Nanobody variants against a bacterial nucleotidyltransferase domain-containing protein

The starting design was a 116-residue nanobody (VHH) that sat with CDR2 and CDR3 against a patch of helices, strands and loops on its target, a bacterial nucleotidyltransferase domain-containing protein. All structures and binding outcomes in this ranked series of variants were computed, not measured.

Target sequence: MNNIKNINKYLKSAKHIRTINDLKRFLKDYFKGTDVKIYLFGSRARGDNSIYSDIDLAVKSDEDIKEKISLLTEILEESYLPYKVDIVDLKNNSYLEEIVKKEGIRWI

Starting design: QLQLVESGGGLVQAGGSMRLSCAASGTGSIILMGWHRQAPGKQRELVAKIDDETTYYDDSVKGRFTISRDNTKNTVYLQMNSLKVEDTAVYYCAAFAATPDLPWYWGQGTQVTVSS

A model of the two together, with the target as the first chain:
């Protein structure tokens, strides 16, 4: 399967991402068939966010997902989502795992 | 919009028990519900939360408090046992709803006072 074709497919899909709920639905499709888990954390998970606070996402997987996360970041930069999305890998990050355990809300 | 109404607070002696209830009404699917508390002069802190898969408890209440949820009524409960004076606070129900921007909703709060 050609990775360039998959990239173009997702970049076209990004034009339909305008809300946080659109983002959540896109992520479910993007990681379909993988072991990836995604948690919302930070101010939006705690409920003390401002209207335009960043969307902080923690990602957990037993696989190496660094390139998948990099592509996802590019896709979201091409979207109409009015929020910055910060995506952080939980792998070998015990500090972030404690934060997510306390305040995290599982998306996927 | 989602509205949250707490009930069950009041005065109780140390060592006693109390059960709080929070009913959610309105539109929207609820992903998670929980309880926070705010003692005089302190910041609001998470007490317990529950979603479809897990529960979480603050260390200060673990083993004494139990959160439970009735999904058919969109109601969450907090059973508080072995109450201590330091549990005195206003307790707030909170819900994280599945709406376009995933907003938090908060109840008005219910006072719990533990006397020695």

Numbering is sequential along each chain and follows no antibody scheme. In the binder's CDR2, K49 hydrogen-bonded to the backbone of target K102 and G104, E53 formed a salt bridge with target R106, and Y56 rested on target K102. In CDR3, F96 lay against target I105, P100 shared a backbone hydrogen bond with target N21, and L102 nestled against target I20 and W107. Binder W104 covered target A45, R46, G47 and I105 and hydrogen-bonded to the backbone of R44 and A45. Each step edited the best design so far, called the reference.

Step 1 was D51Q, which was predicted to bind far better than the start. The CDR2 aspartate had made no lasting contact, whereas the longer, neutral glutamine hydrogen-bonded to the backbone of target R106, probably helped by its extra reach. Binder L32, K49 and L102 also gained contacts with target I105, E103 and N21, respectively. This variant became the reference.

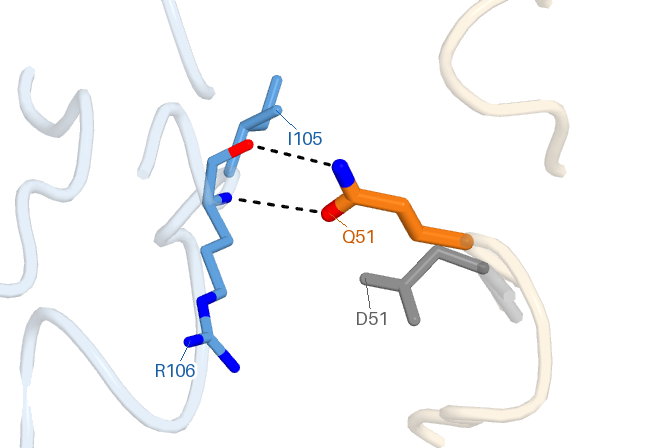
D51Q beside target I105 and R106, with the old side chain gray, the new one orange and target residues blue. Dashes in these pictures mark polar contacts in a single prediction; the discussion ignores those that don't recur across predictions.

In step 2, the model estimated that K49Y greatly diminished binding. The lysine had hydrogen-bonded to the backbone of target K102, E103 and G104, and with tyrosine the binder could not be placed reliably. A rigid ring is presumably a poor substitute for a flexible amine among backbone carbonyls. The edit was dropped.

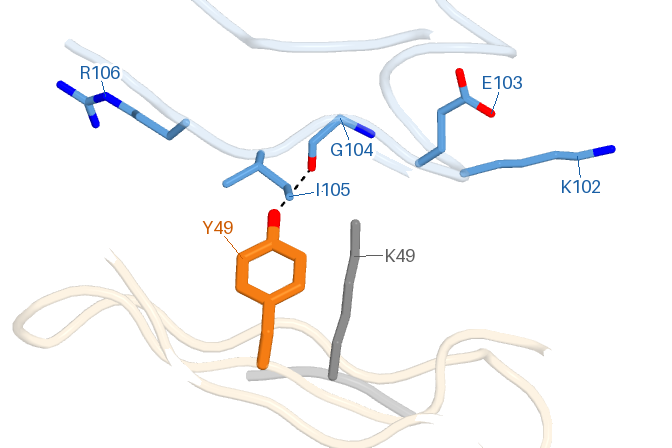
K49Y with target K102 through R106.

Step 3 put D52G+T99I in the binder: likely a better binder than the reference, as modelled. Position 52 in CDR2 made no steady contact before or after, and position 99 in CDR3 gave up a faint touch on target N21. Binder L102 gained contact with target L40, while P100 lost its hold on target T19 and I20. These contacts did not clearly explain the gain, and neither edit was tried alone. Both were carried forward.

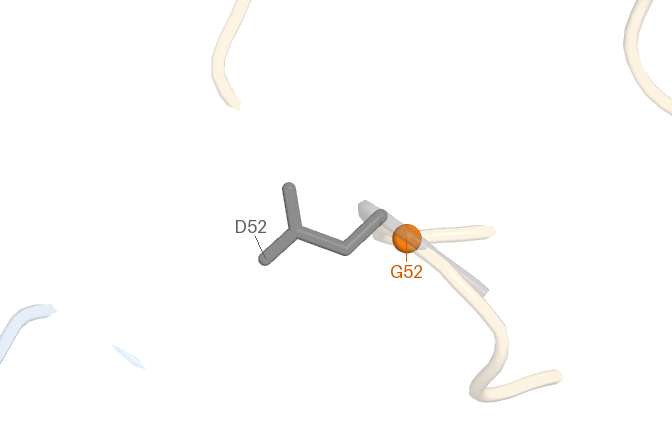
D52G, with no target residue near enough to draw.

Step 4 concerned D101G+L102Q, which was predicted to hurt binding badly. Glycine only grazed target I20 and N21, where the aspartate had leaned on I20. Glutamine kept the leucine's contacts with target I20 and W107 and hydrogen-bonded to W107, but lost L40. A polar amide may suit this hydrophobic patch poorly, though glycine could also have loosened CDR3. The reference stayed.

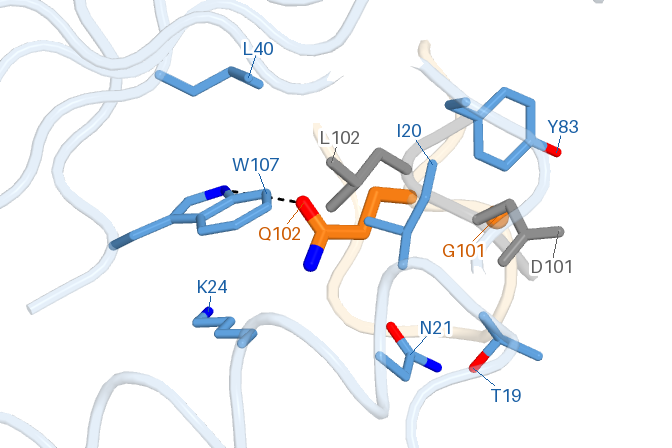
D101G+L102Q near target I20, N21, L40 and W107.

Relative to the reference, P103L in step 5 was expected to bind worse. The CDR3 proline had no steady partner, and leucine only brushed target R44 and N49. Binder I31, F96 and L102 picked up contacts, but K49 lost its hydrogen bonds to the target backbone, a cost those gains apparently did not cover. The variant was set aside.

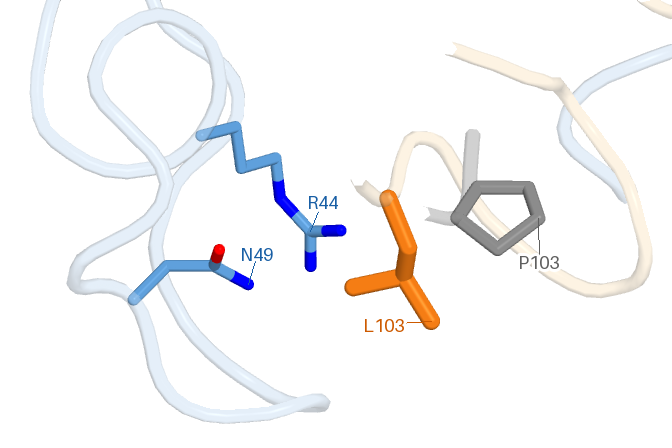
P103L beside target R44 and N49.

For step 6, the model estimated that F96L left binding about the same. The CDR3 phenylalanine had pressed against target L40 and I105, while leucine scarcely reached I105. New contacts from binder D101 to target Y83 and the I20 backbone may have compensated. The reference kept F96.

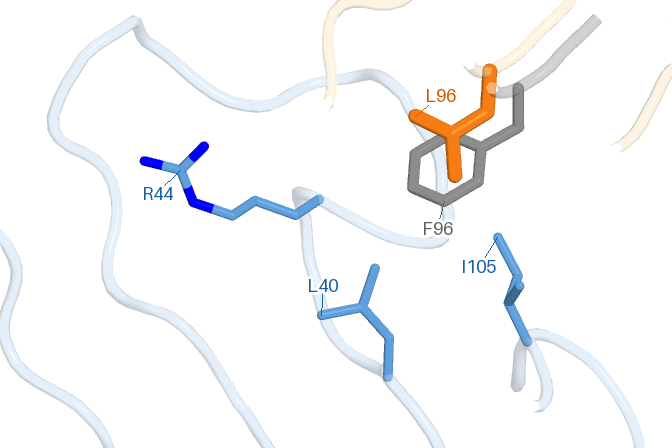
F96L with target L40, R44 and I105.

Step 7 introduced I31V+L102I: by prediction, a far poorer binder. In CDR1, valine skimmed target I105 and R106 just as isoleucine had. At binder position 102, however, contact with target I20, L40 and W107 disappeared. That suggested a beta-branched side chain fitted poorly there, although the edits were not separated. Neither was kept.

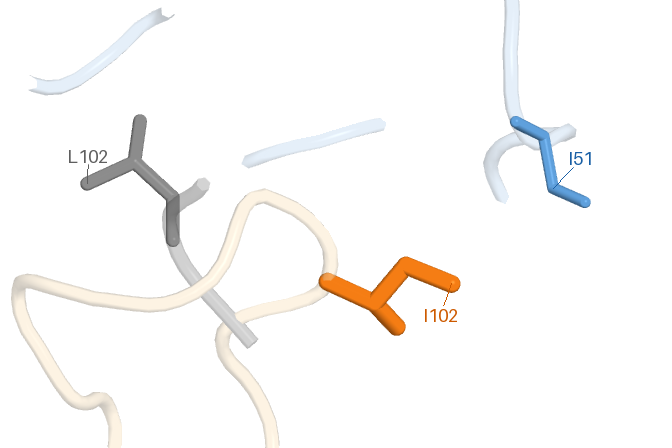
L102I near target I51, with the old binder laid onto the new pose.

Step 8 turned to F96E+W104Y, which severely hurt computed binding. No dependable pose emerged, and the pair was dropped. Glutamate put a charge where phenylalanine had met the target's hydrophobic L40 and I105, and tyrosine offered a smaller ring where tryptophan had spanned target R44 to G47 and I105. Either could have been responsible.

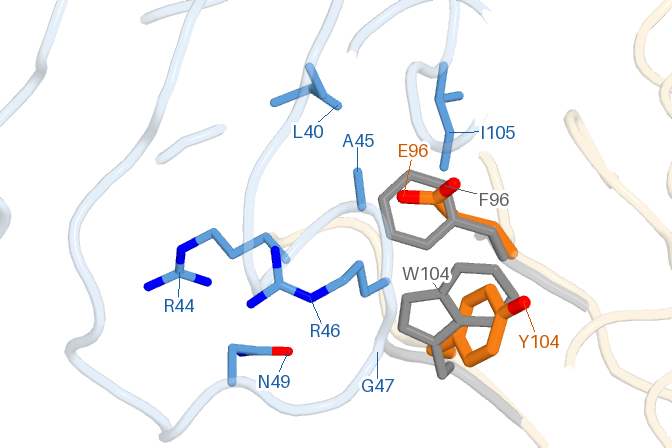
F96E+W104Y laid onto the earlier pose, near target L40, R44 through G47 and I105.

Against the reference, Q51F+F96L in step 9 was predicted to bind far worse. Its placement was uncertain, and it was not kept. Since F96L alone had been neutral, Q51F was the likelier cause: a phenylalanine side chain cannot supply glutamine's hydrogen bond to the backbone of target R106.

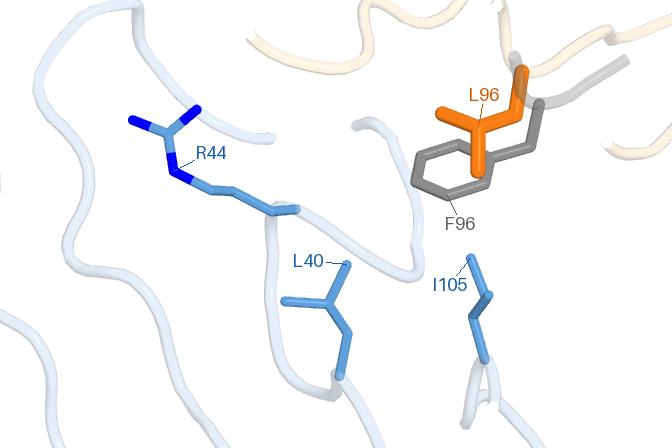
The F96L edit of this pair, beside target L40, R44 and I105.

In step 10, the model estimated that K49L+Y56S sharply reduced binding. The variant found no convincing pose and was discarded. Leucine lacks the amine that had bonded to the backbone of target K102 to G104, and serine lacks the ring that had rested on target K101 and K102, so CDR2 plausibly lost much of its grip.

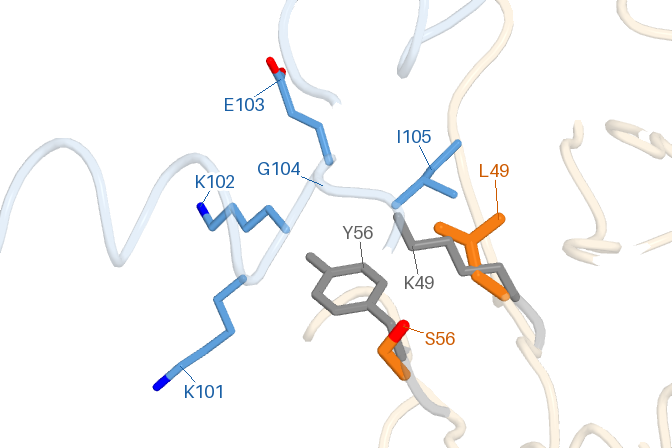
K49L+Y56S laid onto the earlier pose, with target K101 through I105.

Step 11 made D101T+W104L: likely a much poorer binder, according to the model. Binder D101 had contacted target I20, and W104 had covered target A45 to G47 and I105. Leucine has neither tryptophan's broad face nor its hydrogen-bonding nitrogen, but with paired edits and no reliable pose, the cause remained open. The reference was unchanged.

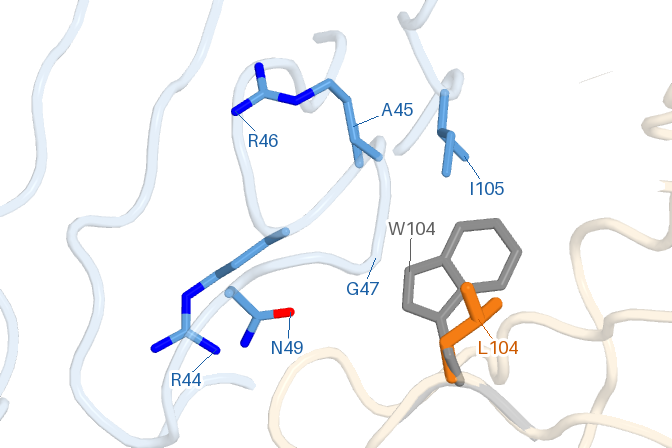
W104L laid onto the earlier pose, near target R44 through G47, N49 and I105.

Step 12 took up L32I+D101E, which was predicted to hurt binding greatly. Binder L32 in CDR1 had sat against target I105, and D101 against target I20, but the variant could not be positioned with confidence. Both edits preserve chemical character, so shape or length probably mattered at one site or both. Neither was adopted.

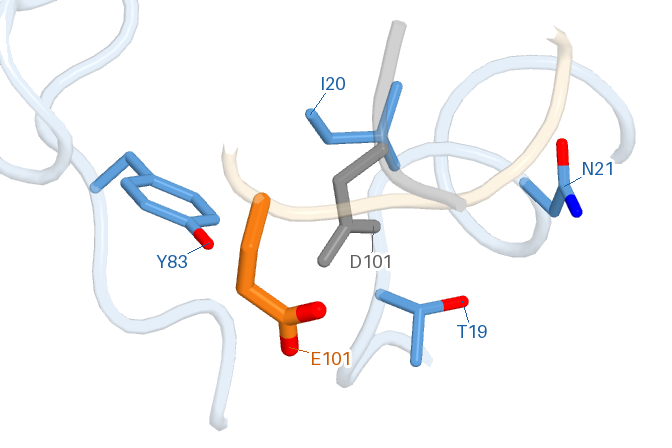
D101E with target T19, I20, N21 and Y83.

Compared with the reference, L32F+K49H in step 13 was expected to bind far worse. It gave no trustworthy pose and was dropped. Phenylalanine may have crowded target I105, and histidine, shorter than lysine and mostly uncharged, may have failed to engage the backbone of target K102 to G104.

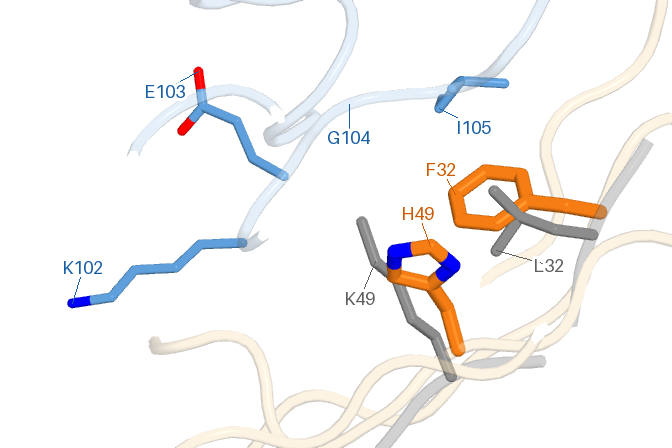
L32F+K49H beside target K102 through I105.

For step 14, the model estimated that Y56N+W104R strongly diminished binding. Both edits removed aromatic surfaces, one from target K101 and K102 and the other from target A45 to G47 and I105. Arginine might also have been repelled by target R44 and R46, though the pose was too uncertain to tell. The reference stood.

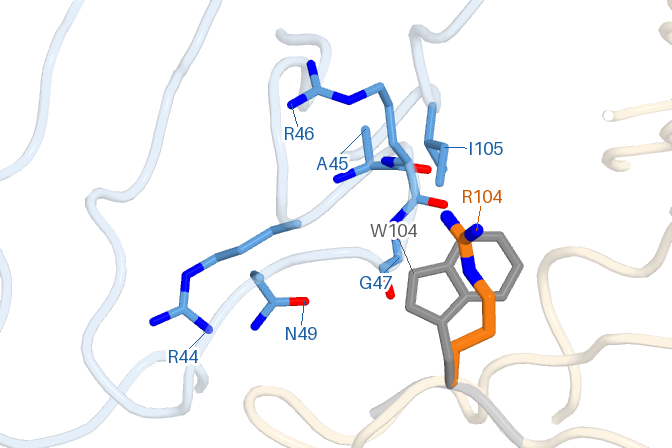
W104R laid onto the earlier pose, with target R44 through G47, N49 and I105.

Step 15 placed D101F in the binder: a far poorer binder in the prediction. Aspartate had lain against target I20, while phenylalanine made only glancing contact with I20, R44 and Y83. The bulky ring apparently found no snug site, although so small a change in contacts did not fully explain the drop. D101 was retained.

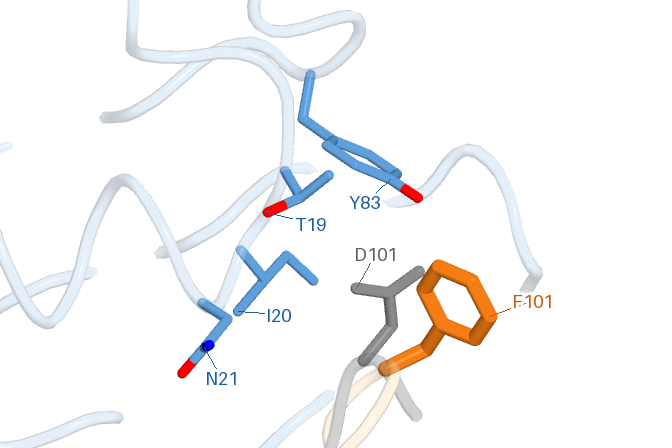
D101F near target T19, I20, N21 and Y83.

Step 16 brought A98D+P103L, which helped predicted binding. The CDR3 alanine had made no lasting contact, but aspartate formed a salt bridge with target K24 and both touched and hydrogen-bonded to target W107. Binder L103 merely brushed target N49. Elsewhere, binder I31 settled onto target I105 and I99 onto target I20 and N21, while K49 again lost its backbone bonds. Because P103L alone had ranked worse on the same reference, the gain pointed to A98D. The pair was carried forward.

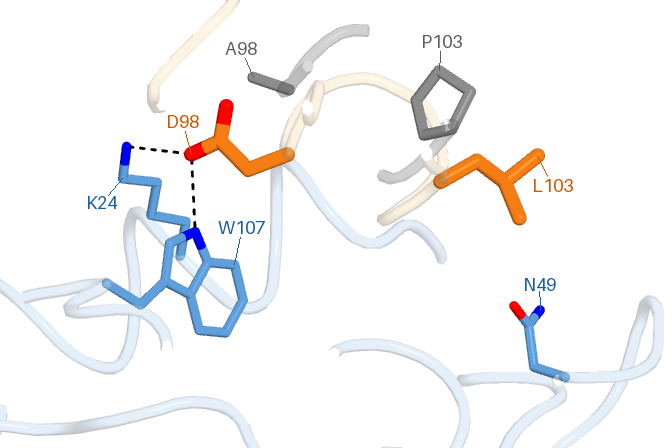
A98D+P103L with target K24, N49 and W107.

Relative to this new reference, L32E in step 17 was predicted to bind far worse. Glutamate still lay against target I105, and binder K49 regained a bond to the backbone of target G104. Holding a charge against a hydrophobic side chain probably cost more than that bond returned. The edit was dropped.

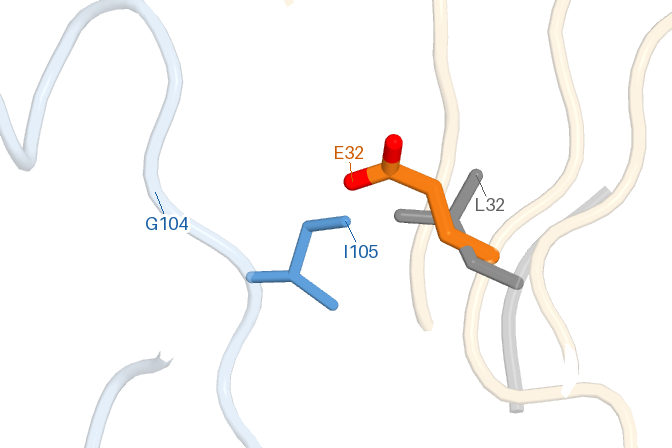
L32E beside target G104 and I105.

The best design overall came from step 16 and carried D51Q+D52G+A98D+T99I+P103L. It was predicted to bind far better than the start, with a confidently modelled interface.

Final design: QLQLVESGGGLVQAGGSMRLSCAASGTGSIILMGWHRQAPGKQRELVAKIQGETTYYDDSVKGRFTISRDNTKNTVYLQMNSLKVEDTAVYYCAAFADIPDLLWYWGQGTQVTVSS

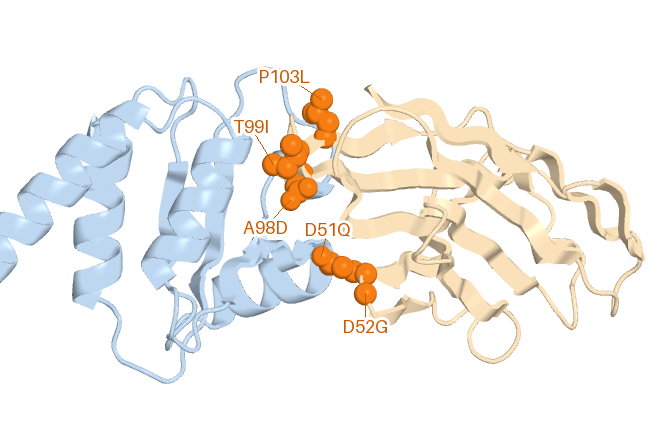
The whole final complex, with the target pale blue, the binder pale orange and side chains that differ from the start as orange spheres.

Taken together, the predictions favored a hydrophobic center with well-placed polar contacts around it. The center comprised binder L102 against target I20, L40, I55 and W107, binder I31, L32 and F96 around target I105, and the broad ring of binder W104 by target A45, G47 and I105. Position 96 also tolerated leucine. The favored polar residues were glutamine at binder 51, reaching the backbone of target R106, and aspartate at binder 98, pairing with target K24 and W107.

The predictions also favored keeping lysine at binder 49, since every variant replacing it fared far worse, although its backbone bonds were absent from the final design. They disfavored glutamate at binder 32 and phenylalanine at 101, and probably phenylalanine at 51. Replacing binder Y56, L102 or W104 looked costly too, but that evidence came only from paired edits.